The target was beta-L-arabinobiosidase (hypBA2) from Bifidobacterium longum subsp. longum.

Target sequence, possibly a single domain: TNVDSASKSTTNVAKDADVTGTTYAEKDTNYPAKNAVDGKTVMESFWGTKGSENKTDTLNIKFKDGKQKIDDIRLYFYQSSSSQTISGYAEPANYKLEYQKDDGTWAPIADQVRTPNYAGANYNRIQFTPVETTTIRVTFTPQAGMAVGVKEIEAYNT

Starting antibody Fv, numbered sequentially along each chain: VH: QVQLVQSGAEVKKPGASVKVSCKAFGYTFTGHYLHWVRQAPGQGLEWVGWINPNSGDTNYAQKFQGRVTMTRDTSISTAYMELSRLRSDDTAVYYCARVRWGYDAFDIWGQGTMVTVSS VL: DIQMTQSPSSVSASVGDRVTIACRASQSISSYLNWYQQRPGKAPQLLIYAASSLQSGVPSRFSGSGSGTDFTLTINSLQPEDFATYYCQQSYYEPWTFGGGTKLEIK

Modelled complex:
Amino acid sequence: TNVDSASKSTTNVAKDADVTGTTYAEKDTNYPAKNAVDGKTVMESFWGTKGSENKTDTLNIKFKDGKQKIDDIRLYFYQSSSSQTISGYAEPANYKLEYQKDDGTWAPIADQVRTPNYAGANYNRIQFTPVETTTIRVTFTPQAGMAVGVKEIEAYNT
Amino acid sequence: QVQLVQSGAEVKKPGASVKVSCKAFGYTFTGHYLHWVRQAPGQGLEWVGWINPNSGDTNYAQKFQGRVTMTRDTSISTAYMELSRLRSDDTAVYYCARVRWGYDAFDIWGQGTMVTVSS
Amino acid sequence: DIQMTQSPSSVSASVGDRVTIACRASQSISSYLNWYQQRPGKAPQLLIYAASSLQSGVPSRFSGSGSGTDFTLTINSLQPEDFATYYCQQSYYEPWTFGGGTKLEIK
């Protein structure tokens, strides 16, 4: 339904979200999951999967203000370079976006328009038919031999 | 109209190689991954791997590692799958298929290319 | 690798019947379960994506349900053109894998 015209906002509802459902955080790391929702896109404020033995890892974002209407997600990846002291990170080979339905089950976010279509090295914008949910999750498949670093995930109702 | 058009049937001897082409029409070729799926006569569907047409990056099922090479030519919107050291159990119809983001489903399939490997 | 188990492997039914095909994943695949129809001599065609969403142009007599590990394709009021083999397929983990297929024969 088109009830969203009254609720358009520039507010990032993922900021300071509860990330405790996230599948991996490197033990004793400076790169915990909360870095993906702290509002910073700088190099050293990212959630990192280095050392994970999982084939994929999932970042879980439970909105602090409960159920939100969203249609726009922005993902910012960390990418290592030869001038960086932090090595072994590149954008994922693939990422899957899901939202939690009212019955607690998960569904893919459908009708996505990704810019770029493939995972970009830094900024990725994903626009979609609005969903109402308390929680989103993103599952990342890393490139061979690399780990995934997420500097930030943002969610908007545009 | 959006479609994928594949090259014609091939007959090969064991030990040879085959290269199947898949030409895209009606959409931005570099904006969607292409996957290859095969089907032996009377059998089910088996995933071979994918190519990212923008970057040229690939990922292959372990069964095909070392024997399959996927490439593309973006100037003619065409992807290729080459399978080497053919065996009789490689006899199959080979399909290319487009993945639509968000669905992670094969929404457009080529018509298939029959590859027959016989002595 | 995720094993996809389809049942039954074949079914005979009459025009107008309701047919149900089951698909079970060896571990949770969320709702990343797709259904394809393959008519004899033709490429597969997408019917259902994301477990329950109907692909554009597919008749409403087709429906899908399930999440996690257990999924169902239902065909209501079977038509003669529905004679085909049906495959489920998971896209949650690579390698993407297919069920063994269900051959639907119209009597």

All structures and changes in binding were computed, and none was checked by measurement.

Round 1 combined heavy N52D with light E94T, and predicted binding was greatly diminished. In the parent (the best design so far), heavy Asn52 had grazed target Tyr118, and light Glu94 had grazed target Lys55. The mutant could not be placed reliably, so its contacts offered no explanation.

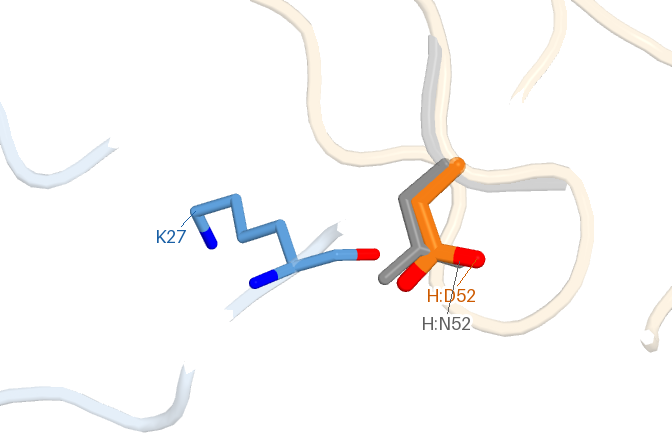
Heavy N52D near target Lys27, with the old binder laid onto the new pose, the old side chain gray, the new one orange and target residues blue. Here and below, any dashes link polar atoms that lie close in one sampled model; the description keeps to bonds found in a majority of the models.

Round 2, light S30W with light Y49H, was flagged as probably much looser than the parent. Light Ser30 had hydrogen-bonded to target Glu98, while light Tyr49, in the framework, had brushed target Asp111. No dependable complex emerged. Replacing a small hydroxyl partner with an indole may have hurt, but neither mutation was tested alone.

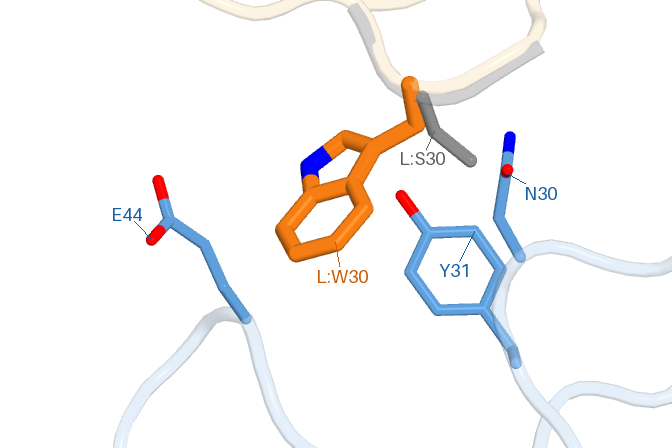
Light S30W near target Asn30, Tyr31 and Glu44, with the old binder laid onto the new pose.

Round 3 tried light Y93W and E94T, for a large loss in computed affinity. These CDR-L3 positions had only skimmed target Thr56 and Lys55, respectively. The new binding mode was uncertain, leaving the loss unexplained.

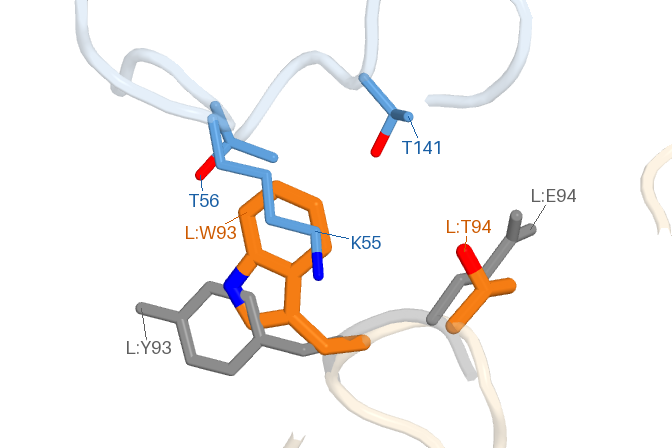
Light Y93W and E94T with target Lys55, Thr56 and Thr141.

In round 4's light E94Y and W96Y variant, predicted recognition roughly equalled the parent's. The old side chains had made only glancing contacts. Light Tyr94 now hydrogen-bonded to target Asn94 and lay against it and Thr141, while light Tyr96 hydrogen-bonded to target Asn94 and Lys96. Losses elsewhere, including heavy Tyr33's bond to the target Ala93 backbone, may have offset these gains. The parent was kept.

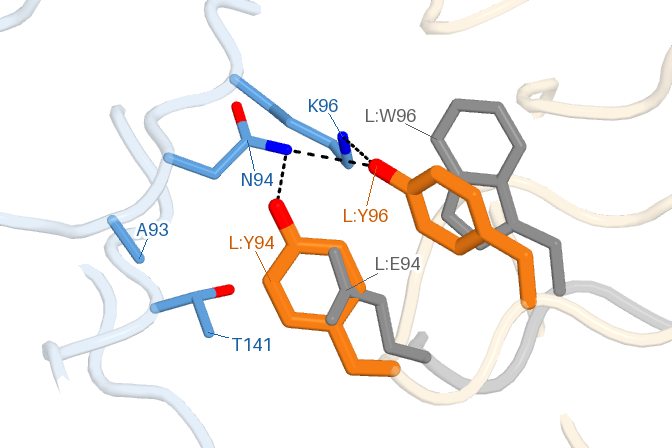
Light E94Y and W96Y with target Ala93, Asn94, Lys96 and Thr141.

Round 5 made light Y92W, and its predicted effect was strongly favorable. The tyrosine had rested against target Lys96; the tryptophan kept that contact and reached target Thr139. Its larger ring plausibly covered these strand residues better, including the lysine's hydrocarbon stem. Although heavy Tyr33 and Trp101 lost hydrogen bonds to the target backbone, this mutant became the parent.

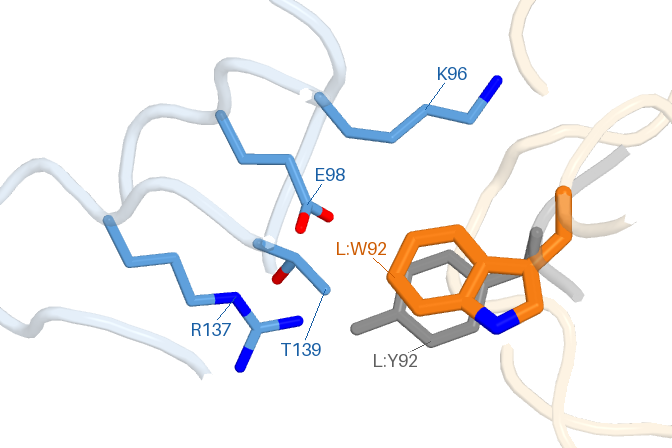
Light Y92W with target Lys96, Glu98, Arg137 and Thr139.

Round 6 introduced light Y32W, W92Y and E94T; relative to the parent, modelled binding deteriorated sharply. Light Trp32 met target Lys96, Glu98 and Pro108 as the tyrosine had, light Tyr92 still reached target Lys96 and Thr139, and light position 94 stayed unengaged. The contacts did not explain the drop, though surrendering the indole at light 92 was a reasonable suspect.

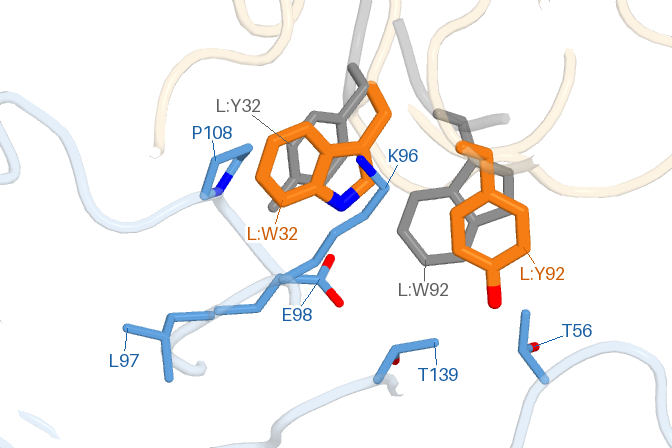
Light Y32W and W92Y with target Lys96, Glu98, Pro108 and Thr139.

Round 7's mutant carried light W92Y, E94T and W96Y, and expected binding was much diminished. Of the replaced residues, only light Trp92 had steadily touched the target, at Lys96 and Thr139. Its removal probably mattered, but there was no trustworthy structure to inspect.

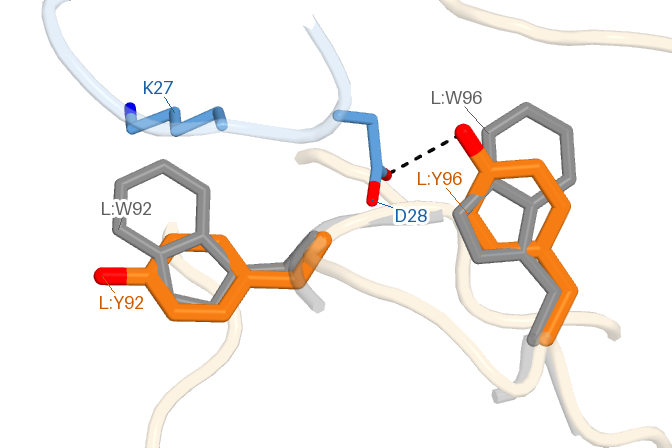
Light W92Y and W96Y near target Lys27 and Asp28, with the old binder laid onto the new pose.

Round 8, heavy D57G with light W92Y and E94T, was predicted to bind more loosely than the parent. Heavy position 57 had no lasting contact either way, and light Thr94 merely approached target Lys55. Light Tyr92 kept target Lys96 but lost Thr139. A new salt bridge from light Asp1 to target Lys55 apparently did not compensate.

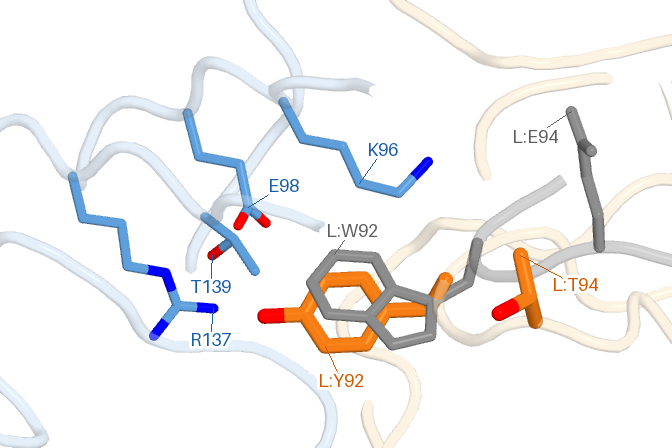
Light W92Y and E94T with target Lys96, Glu98, Arg137 and Thr139.

Round 9 tried light W92Y and E94F, for a large loss in predicted affinity. Light Phe94 settled against target Thr141, which the glutamate had not done, but lacked a hydroxyl to offer target Asn94. Light Tyr92 again lost target Thr139, and light Tyr93 left target Lys55. The added ring seemingly could not cover these costs.

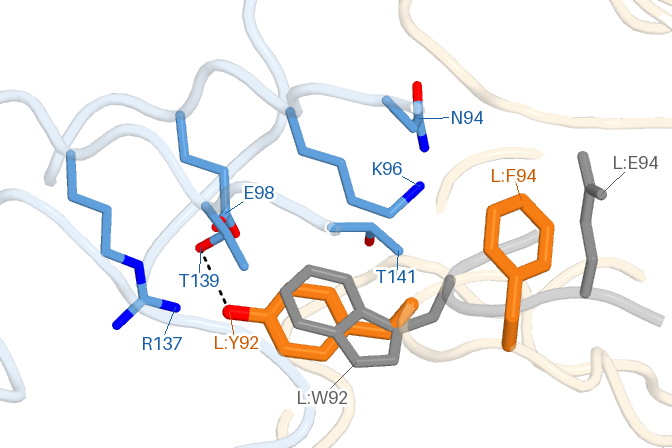
Light W92Y and E94F with target Asn94, Lys96, Thr139 and Thr141.

In round 10's light S28E, W92Y and E94T variant, computed recognition was far poorer than the parent's. Light positions 28 and 94 remained unengaged, and light Tyr92 held target Lys96 without Thr139. The heavy chain gained hydrogen bonds to target Asn117, while the light chain gave up contacts at target Lys55, Trp106 and Pro108. This again fitted a preference for light Trp92.

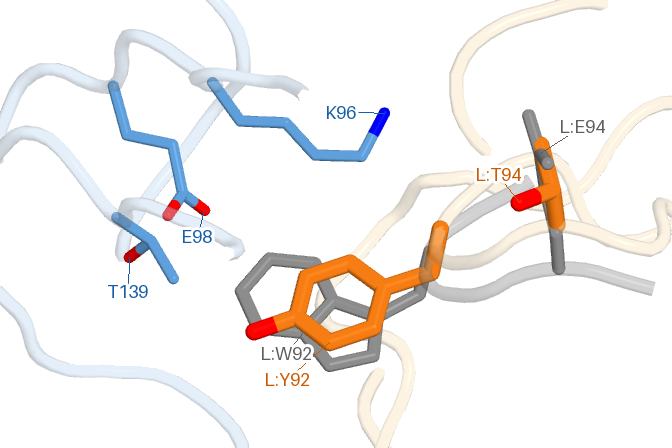
Light W92Y and E94T with target Lys96, Glu98 and Thr139.

Round 11 made light Q27E, Y93T, E94Y and W96Y, and the predicted effect was favorable. From previously idle positions, light Tyr94 and Tyr96 hydrogen-bonded to target Asn94, whose amide can both donate and accept, and light Tyr94 also leaned on target Thr141. Light Thr93 largely withdrew from target Lys55 and Thr56, and light position 27 stayed clear of the interface. The tyrosine pair had been neutral in round 4, so any benefit from it seemed to depend on context. All these mutations entered the parent.

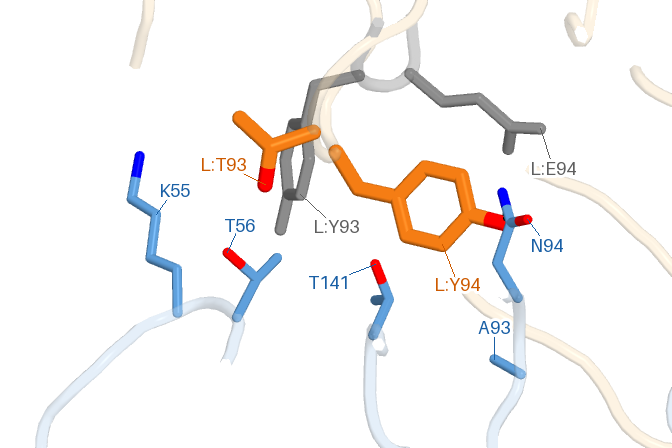
Light E94Y and Y93T with target Lys55, Thr56, Asn94 and Thr141.

Round 12 introduced light S53R, T93Y and Y96W; against the parent, modelled binding deteriorated severely. Light Arg53 gained contact with target Ala110, and light Tyr93 returned to target Lys55 and Thr56. Light Trp96, however, lost the hydrogen bond to target Asn94, and heavy Tyr33 and Trp50 released target Ala93. The CDR-L3 reversions may have disturbed how both chains sat.

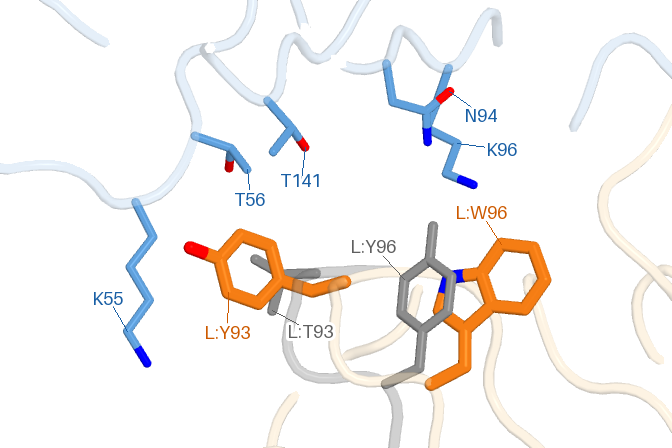
Light T93Y and Y96W with target Lys55, Thr56, Asn94 and Lys96.

Round 13's mutant carried heavy W101Y and light S53R, and predicted binding was enhanced. Heavy Tyr101, in CDR-H3, kept the tryptophan's contacts with target loop residues Asn117 and Tyr118, and CDR-H1 gained hydrogen bonds there, perhaps because the smaller ring left room. Unlike the serine, light Arg53 reached the target, this time forming a salt bridge with Asp111. Either mutation could have contributed, and both passed into the parent.

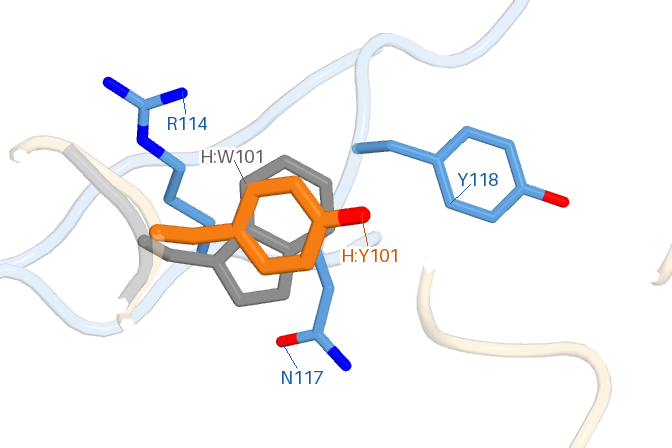
Heavy W101Y with target Arg114, Asn117 and Tyr118.

Round 14, heavy L34M, N52H and G102A, was predicted to bind far more loosely than the parent. Heavy position 34 stayed off the interface, heavy His52 lost most of the asparagine's contact with target Tyr118, and heavy Ala102 pressed on target Gln112, which the glycine had only brushed. CDR-H1 lost hydrogen bonds to target Asn117 and Tyr118, suggesting that added bulk had displaced it.

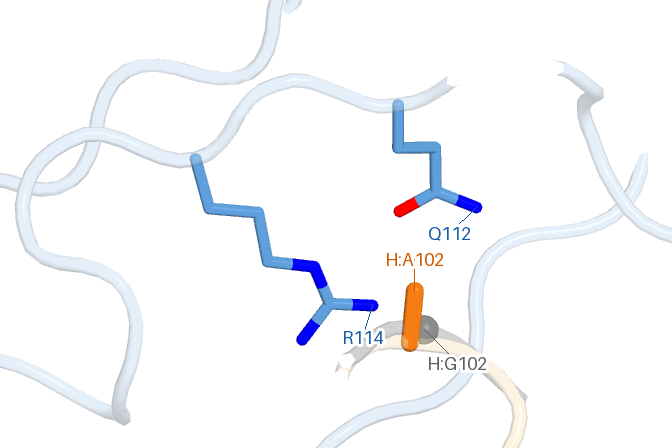
Heavy G102A with target Gln112 and Arg114.

Round 15 tried heavy Y101W and light T93Y, for a loss in computed affinity. Heavy Trp101 added target Arg114 to its contacts, and light Tyr93 lay against target Lys55, Thr56 and Thr141. Yet the backbones of heavy Thr30 and light Tyr94 lost their hydrogen bonds to target Tyr118 and Lys55, respectively. The larger side chains may have held those backbones away.

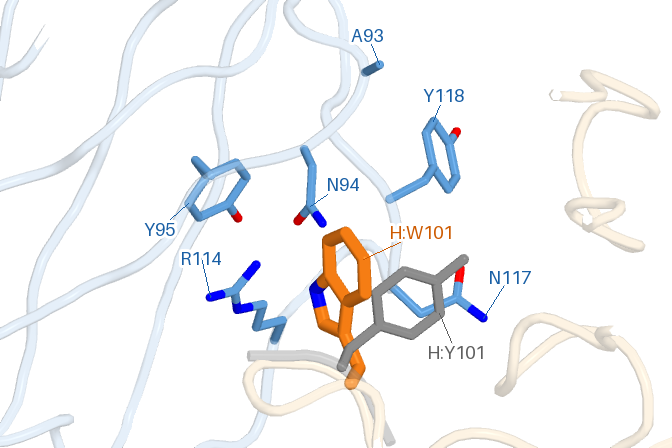
Heavy Y101W with target Arg114, Asn117 and Tyr118.

The best design came from round 13 and was predicted to bind far better than the start. It carried heavy W101Y and light Q27E, S53R, Y92W, Y93T, E94Y and W96Y.

Final sequence: VH: QVQLVQSGAEVKKPGASVKVSCKAFGYTFTGHYLHWVRQAPGQGLEWVGWINPNSGDTNYAQKFQGRVTMTRDTSISTAYMELSRLRSDDTAVYYCARVRYGYDAFDIWGQGTMVTVSS VL: DIQMTQSPSSVSASVGDRVTIACRASESISSYLNWYQQRPGKAPQLLIYAASRLQSGVPSRFSGSGSGTDFTLTINSLQPEDFATYYCQQSWTYPYTFGGGTKLEIK

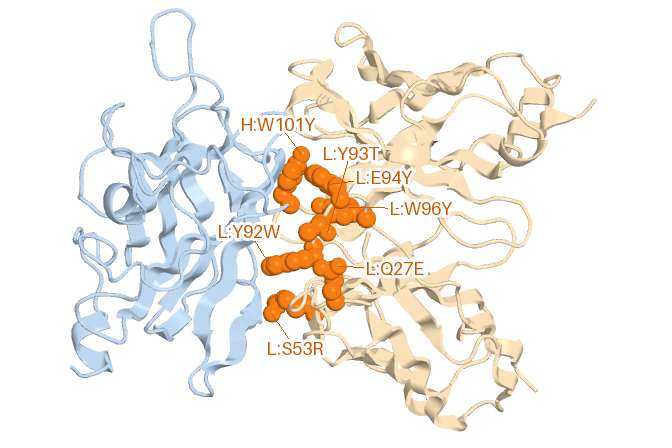
The final complex, with the target pale blue, the binder pale orange and side chains that differ from the start as orange spheres.

Overall, the predictions favored aromatic cover for the target's strands. Light Trp92, on target Lys96 and Thr139, was the only gain isolated by a single mutation. Around it, light Tyr32 covered target Lys96, Glu98 and Pro108, light Ser30 hydrogen-bonded to target Glu98, and light Tyr94 engaged target Asn94 and Thr141, doing best alongside light Thr93 and Tyr96.

At the target's loops, they favored tyrosines and polar partners: heavy Tyr101, CDR-H1 and heavy Asn52 and Asn54 around target Asn117 and Tyr118, heavy Tyr103 along target Pro108 to Gln112, and a positive light Arg53 opposite target Asp111.

They disfavored returning light 92 to tyrosine and, on the weaker evidence of combined mutations, adding bulk at light 30, 32 and 93 or heavy 52, 101 and 102. Light E94T appeared only in losing variants, though never alone. Extra packing that came with lost hydrogen bonds was often a poor trade.